The target was the RNA-binding protein KhpA from Actinomycetota.

Target sequence: MLSAALEHVVKGIVDEPDEVRIDESTGPRGDVLEVHVAEGDRGRVIGRGGRTAKALRTVVSALANGRRVRVDVADD

Starting minibinder: SEKEEEELKKKPKKLLKAFLKYGDIDDAVFAMLVFNKDLPVEKYRELGLFEDEELIELAKKVQKYLKKNPKEYKKFIKEVFGIELNQ

Structure prediction before any mutation:
Amino acid sequence: MLSAALEHVVKGIVDEPDEVRIDESTGPRGDVLEVHVAEGDRGRVIGRGGRTAKALRTVVSALANGRRVRVDVADD
Amino acid sequence: SEKEEEELKKKPKKLLKAFLKYGDIDDAVFAMLVFNKDLPVEKYRELGLFEDEELIELAKKVQKYLKKNPKEYKKFIKEVFGIELNQ
Repeated sequence: MLSAALEHVVKGIVDEPDEVRIDESTGPRGDVLEVHVAEGDRGRVIGRGGRTAKALRTVVSALANGRRVRVDVADD
Repeated sequence: SEKEEEELKKKPKKLLKAFLKYGDIDDAVFAMLVFNKDLPVEKYRELGLFEDEELIELAKKVQKYLKKNPKEYKKFIKEVFGIELNQ
């Protein structure tokens, strides 16, 4: 559910939506959603000063209803 | 929860308040606009509630994508809120 929500928003952001993949895992501090995009799209997802990534984390946190979930942009 | 998700679809003010728990006003308005593709981005900009120009343009881009892909938007809303949208 969270990964599907994040995937759809990220697809709206990037130039190559078919390359978007969200990997979900569980770490010691809670769930992690790892965003994979085409190399040229990483900057779009992060945004200037990380601004876009911060906004995406707000979306995920609200849907998680306060549950601890991290959003990382993968370095491929 | 499902109850909160259903209420979020009908009241922009209530949706905005829910997102403000997790981010600043620009973050919250951005989140609201990506979940409701028909809300007018410029209205919130004109009200002074949405000032981050990078996020303004991004919200427009996401809404445009969802409008061009109505099956994707319907799937998105169903997966996120459990709501089956009708055409």

All structures and binding outcomes described here were predicted computationally, and none were measured.

## Step 1: A18->K

Binder A18, in helix 1, had no consistent contact with the target. With lysine there, the variant scored below the starting design, which remained the template (the best design so far). The calculation could not place it reliably on KhpA, perhaps because a long, charged side chain was hard to accommodate.

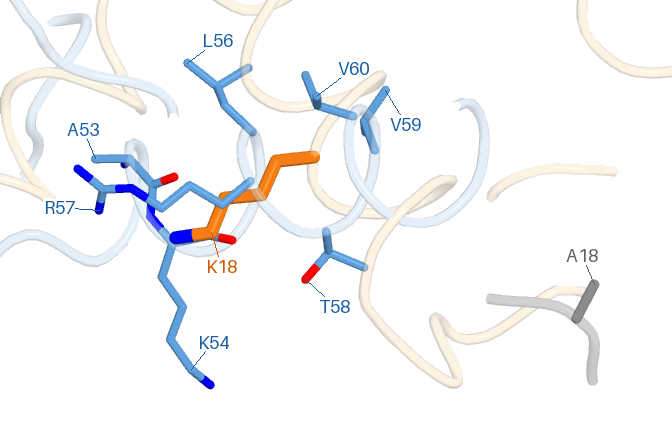
A18->K overlaid on the template's pose near target K54, R57 and T58, with the old side chain gray, the new one orange and target residues blue. Only one of the repeated predictions is pictured each time, with dashes for its possible hydrogen bonds; the text follows the consensus of the predictions, so the two can differ.

## Step 2: P12->L and E72->K

P12 in binder helix 1 made no regular target contact, while E72 in helix 5 rested against target H8. Predicted affinity decreased, and no dependable binding mode emerged. Reversing the charge beside H8 may have hurt, but the proline replacement could also have contributed.

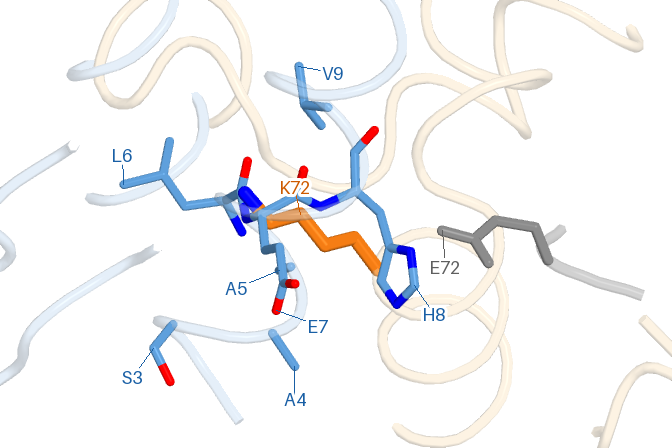
E72->K superimposed on the template's pose near target A4, E7 and H8.

## Step 3: G23->S and F30->L

Binder loop residue G23 grazed target T58, and F30 in helix 2 lay against target A55. The calculation disfavored the pair and left its placement uncertain. Possible costs included the smaller hydrophobic surface of leucine and the loss of glycine's backbone freedom.

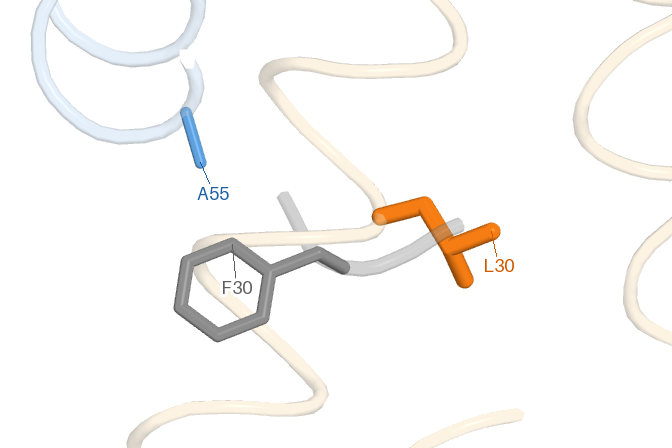
F30->L beside target A55.

## Step 4: E72->Y

This change put an aromatic ring on binder helix 5, where glutamate had touched target H8. The modelled interaction got weaker. Tyrosine can stack with histidine, but there was no trustworthy complex to show such a pairing, and the acidic side chain may simply have suited H8 better.

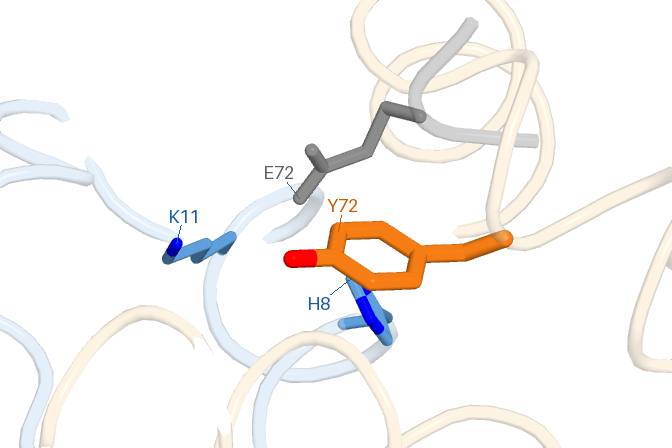
E72->Y laid over the template's pose, with target H8 and K11.

## Step 5: E54->K

E54 in binder helix 4 formed a hydrogen bond to the backbone of target R48. The lysine variant scored below the template and had no well-defined position on the target. Lysine cannot accept a hydrogen bond as glutamate does, and its charge was probably unwelcome near target R48 and R51.

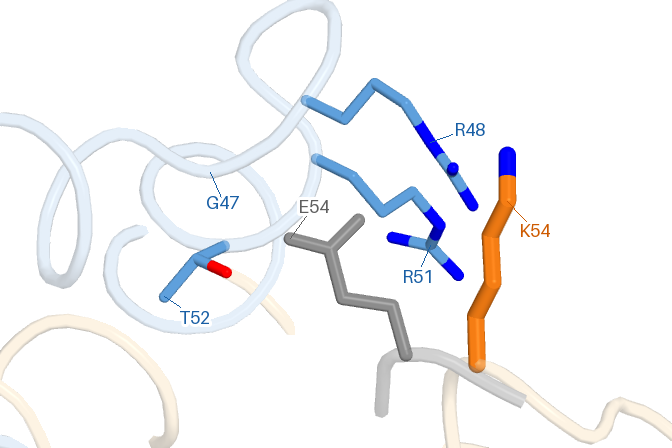
E54->K overlaid on the template's pose near target G47, R48, R51 and T52.

## Step 6: E54->R and K61->A

Both binder residues sat in helix 4 and hydrogen-bonded to the target backbone, E54 at R48 and K61 at I13. K61 also lay near the like charge of target R44. Predicted affinity fell, and the docking was unresolved. Any relief from repulsion at R44 was apparently outweighed, perhaps by lost hydrogen bonds or by placing arginine beside a basic loop.

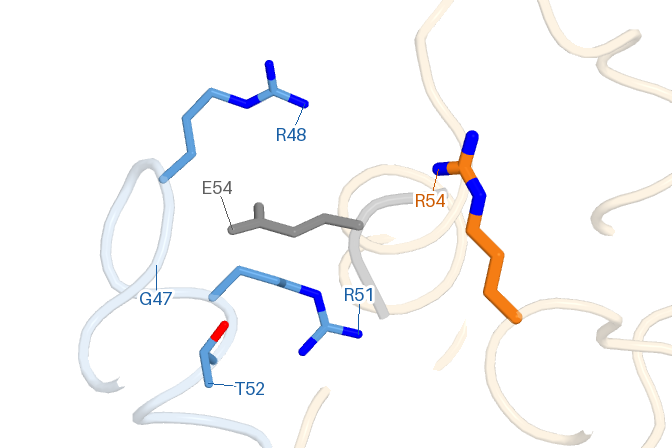
E54->R superimposed on the template's pose beside target R48 and R51.

## Step 7: K61->Y

Here binder K61 was changed alone, removing the positive charge near target R44 and I13. The variant was disfavored, and its contacts could not be assigned. The lysine's hydrogen bond to the I13 backbone may have been worth more than the repulsion cost, or the ring may have fitted poorly.

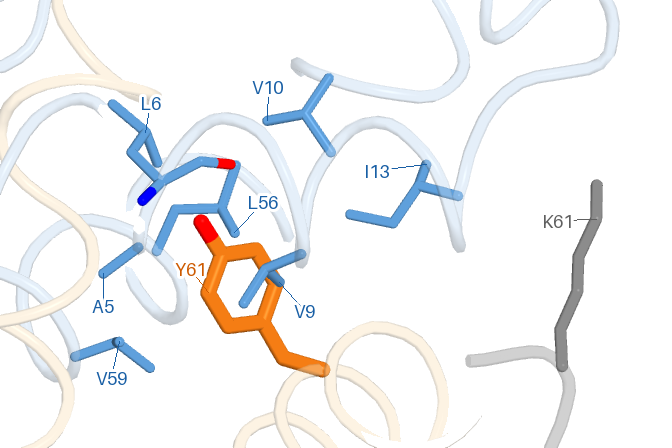
K61->Y laid over the template's pose, with target V9, V10 and I13.

## Step 8: Y22->T and F30->M

Y22 in binder helix 1 covered target S61 and A62 and hydrogen-bonded to the G66 backbone, while binder F30 touched target A55. The modelled interaction weakened, leaving no reliable geometry. Threonine lacks tyrosine's reach and methionine lacks phenylalanine's flat face, so either change could have loosened the packing.

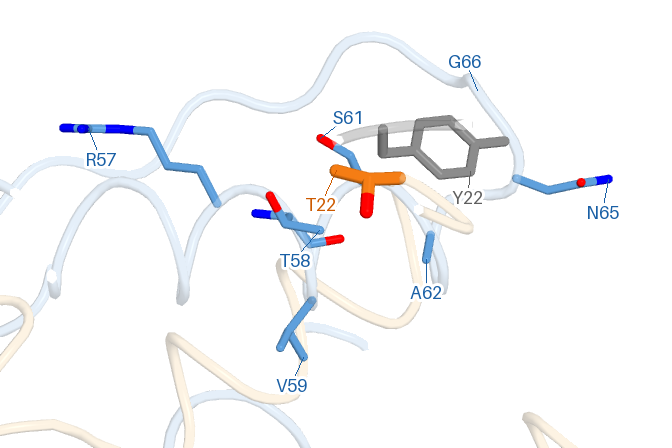
Y22->T overlaid on the template's pose near target S61, A62 and G66.

## Step 9: G23->Q

The binder's loop glycine, which only brushed target T58, was given a long polar side chain. This scored below the template, without a convincing bound structure. The loop may have needed a conformation that glycine adopts easily, or it may have lacked room for glutamine.

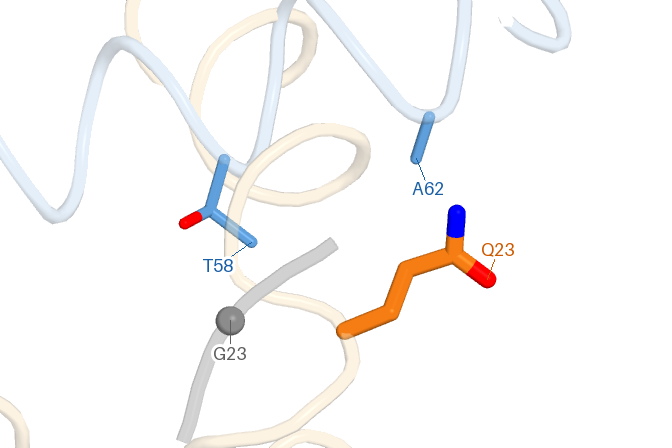
G23->Q superimposed on the template's pose beside target T58 and A62.

## Step 10: V34->F

V34 in binder helix 2 made light contact with target V9 and V59. Predicted affinity decreased with phenylalanine, and the variant could not be positioned with confidence. Light contact does not necessarily mean an empty pocket, and the ring may have crowded its neighbors.

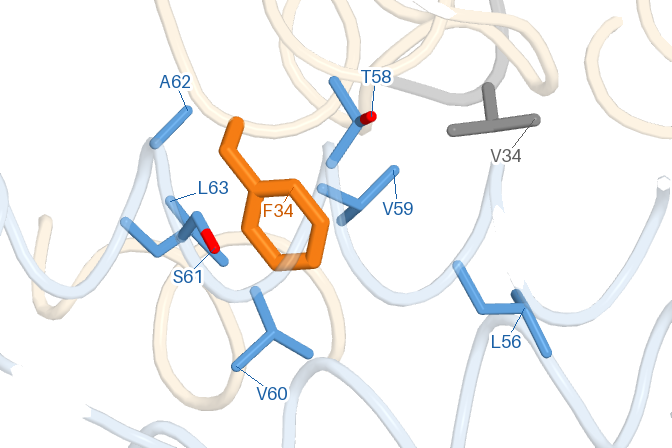
V34->F laid over the template's pose near target V59, A62 and L63.

## Step 11: F19->A

F19 in binder helix 1 leaned on target A62, and this change cut it back to a methyl group. The modelled interaction got much stronger, and the variant became the template.

A19 only skimmed target T58 and A62, but other binder residues gained packing: A18 against target A62, F30 against V59, and K61 against I13. This pattern suggested that the bulky ring had acted as a wedge, keeping the rest of the binder from settling onto the target.

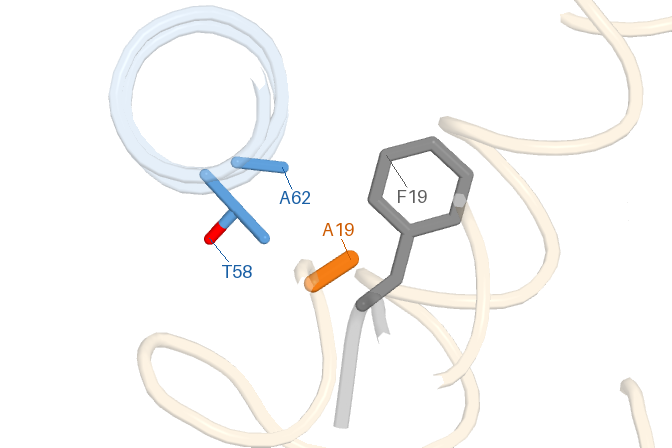
F19->A beside target T58 and A62.

## Step 12: F76->L

F76 in binder helix 5 lay against target A5 and H8. The calculation favored leucine, which was carried forward with A19. L76 kept the H8 contact but no longer packed against A5, and a salt bridge that the template had between binder K61 and target D15 disappeared. These contacts did not explain the gain, although a smaller side chain may have fitted more comfortably.

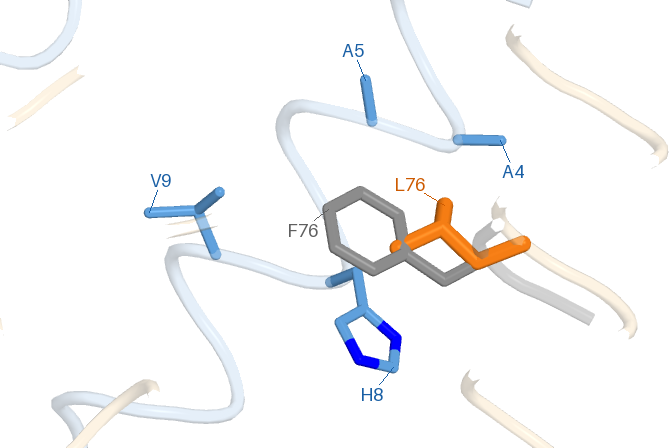
F76->L with target A4, A5, H8 and V9.

## Step 13: G23->L and F30->V

Binder G23 still grazed target T58, while F30 now spanned target A55 and V59. Predicted affinity dropped sharply, and no credible complex formed. A short, branched valine probably could not cover the same hydrophobic patch, and leucine may have strained the loop. The two effects could not be separated.

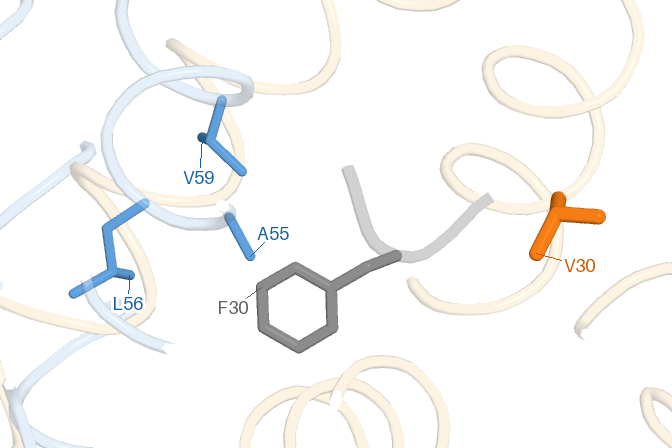
F30->V overlaid on the template's pose near target A55, L56 and V59.

## Step 14: A18->K and L58->N

Binder A18 now sat against target A62, and L58 in helix 4 touched target I13 and T52. The pair scored far below the template, with no settled binding mode. Lysine at 18 had already been disfavored alone, which made it a plausible culprit, and this step could not reveal what asparagine contributed.

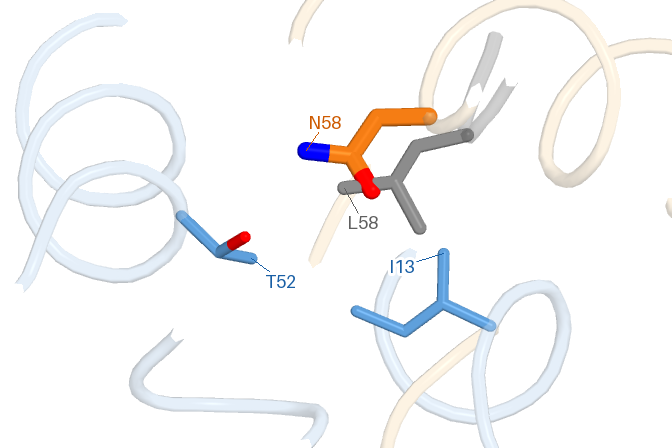
L58->N superimposed on the template's pose beside target I13 and T52.

## Step 15: E79->Q

E79 in binder helix 5 made only glancing contact with target M1 and A4. Glutamine, similar in shape but neutral, made the modelled interaction much weaker and the placement unreliable. Such light contact did not account for so large an effect. One possibility was a lost attraction between the carboxylate and the target's amino terminus.

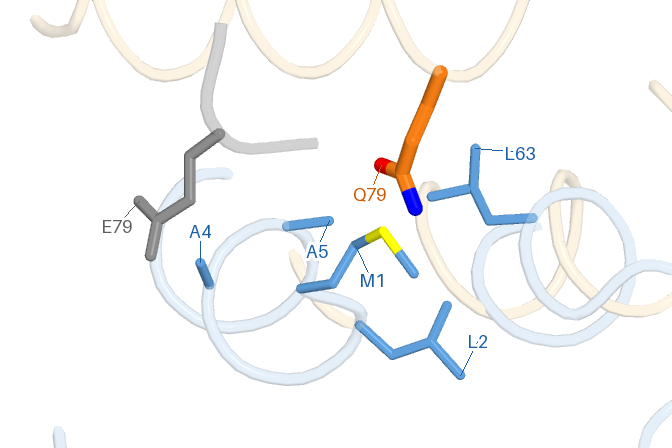
E79->Q laid over the template's pose near target M1, L2 and A4.

## Step 16: K13->E and A18->K

Both changes fell in binder helix 1, where K13 had no persistent target contact and A18 touched target A62. The calculation strongly disfavored them and gave no dependable structure for the complex. Every variant containing K18 had lost ground, consistent with limited space beside A62, though the charge reversal at 13 was not tested separately.

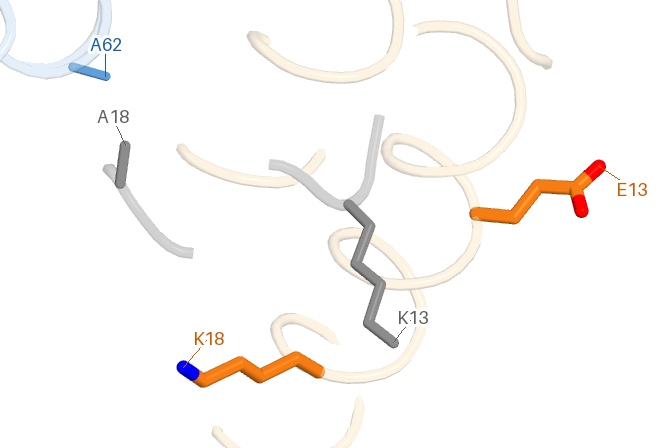
A18->K and K13->E overlaid on the template's pose, with target A62.

## Step 17: Y22->K

The ring of binder Y22 rested on target S61 and A62. Replacing it with lysine caused a large decrease in predicted affinity, and the new contacts could not be determined. A flexible, charged chain was probably a poor substitute for a broad ring lying over these small residues.

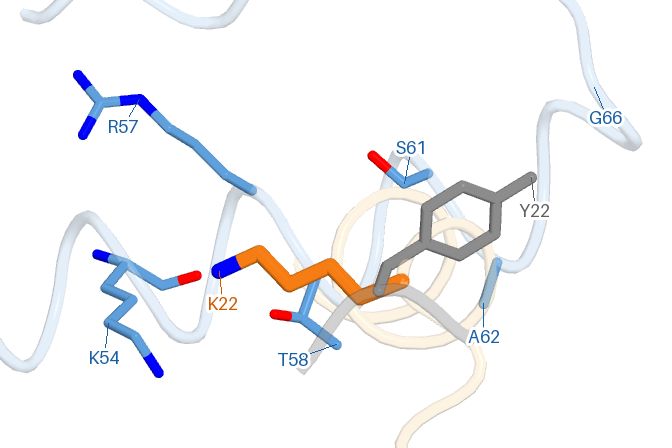
Y22->K superimposed on the template's pose near target R57, S61 and A62.

## Step 18: L58->N and L66->S

Two leucines in binder helix 4 became polar: L58, which touched target I13 and T52, and L66, which touched target H8. The variant scored above the template and replaced it.

N58 kept the packing against I13 and hydrogen-bonded to T52, while S66 hydrogen-bonded to H8. Elsewhere, binder V62 gained contact with target V9, Y73 with H8, and L76 with A4. Binder L15 lost its packing against target L63, as did V80 against A5.

Threonine and histidine both offer hydrogen-bonding groups that leucine cannot satisfy, which may explain the improvement. Neither change could be credited alone, but the result pointed further toward K18 as the problem in step 14.

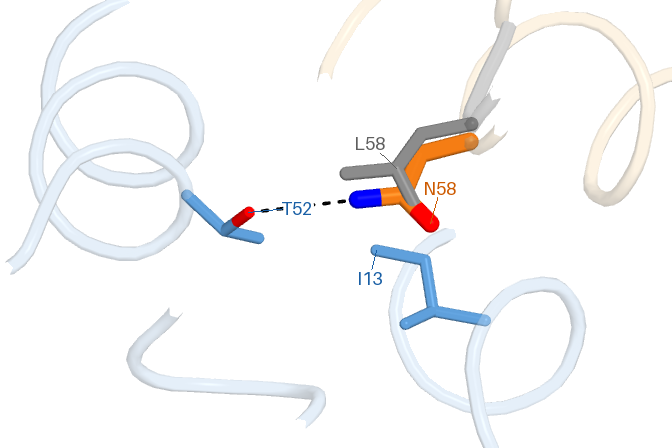
L58->N beside target I13 and T52.

## Step 19: Y73->L

Y73 in binder helix 5 lay against target H8 in the new template. With leucine, the modelled interaction got far weaker, so tyrosine stayed. L73 hardly reached H8, and binder E79 lost its hydrogen bond to the backbone of target M1. The ring may have both covered the histidine and helped to position helix 5.

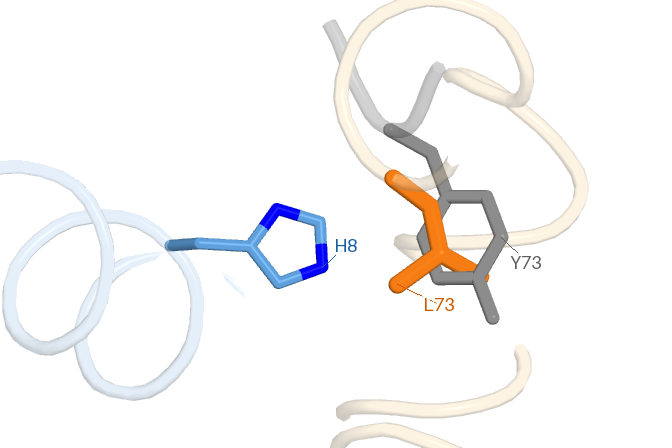
Y73->L beside target H8.

## The resulting design and what the predictions favor

The best design came from step 18 and scored far above the start, carrying F19->A, L58->N, L66->S and F76->L.

Final sequence: SEKEEEELKKKPKKLLKAALKYGDIDDAVFAMLVFNKDLPVEKYRELGLFEDEELIENAKKVQKYSKKNPKEYKKLIKEVFGIELNQ

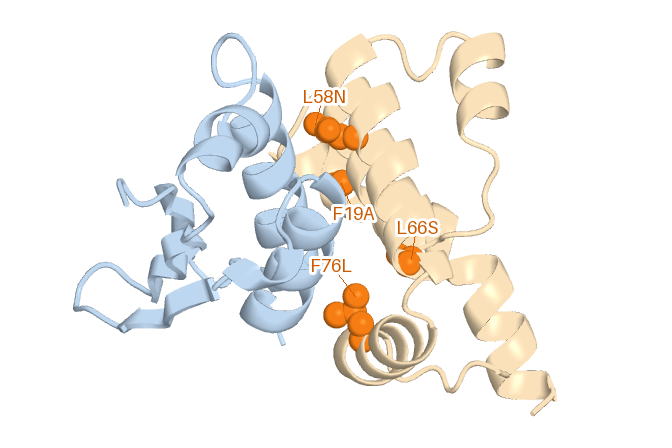
The whole final complex, with the target pale blue, the binder pale orange and side chains that differ from the start as orange spheres.

The predictions favor a hydrophobic center with acidic and polar groups around it. In the final model, binder F30, A31, V34 and F35 covered the patch formed by target A5, V9, A55, V59 and L63. Binder D24 and D27 formed salt bridges with target R51 and K54, and D52 with R51, although these aspartates were never varied. Binder E54 hydrogen-bonded to target T52 and the R48 backbone, and K61 to the I13 backbone.

Near target A62, the calculations favor small residues at binder positions 18 and 19, tyrosine at 22 and glycine at 23. Around target H8, they favor binder E72, an aromatic Y73 and leucine over phenylalanine at 76, with an acidic E79 reaching target M1. The hydrogen-bonding binder residues N58 and S66 are favored as a pair.

The predictions argue against bulk at binder positions 18, 19, 23 and 34, positive charge at 18, 22 and 54, neutralizing E79, and removing the rings of Y22 or Y73. They also support keeping F30, though it was only ever replaced alongside another change.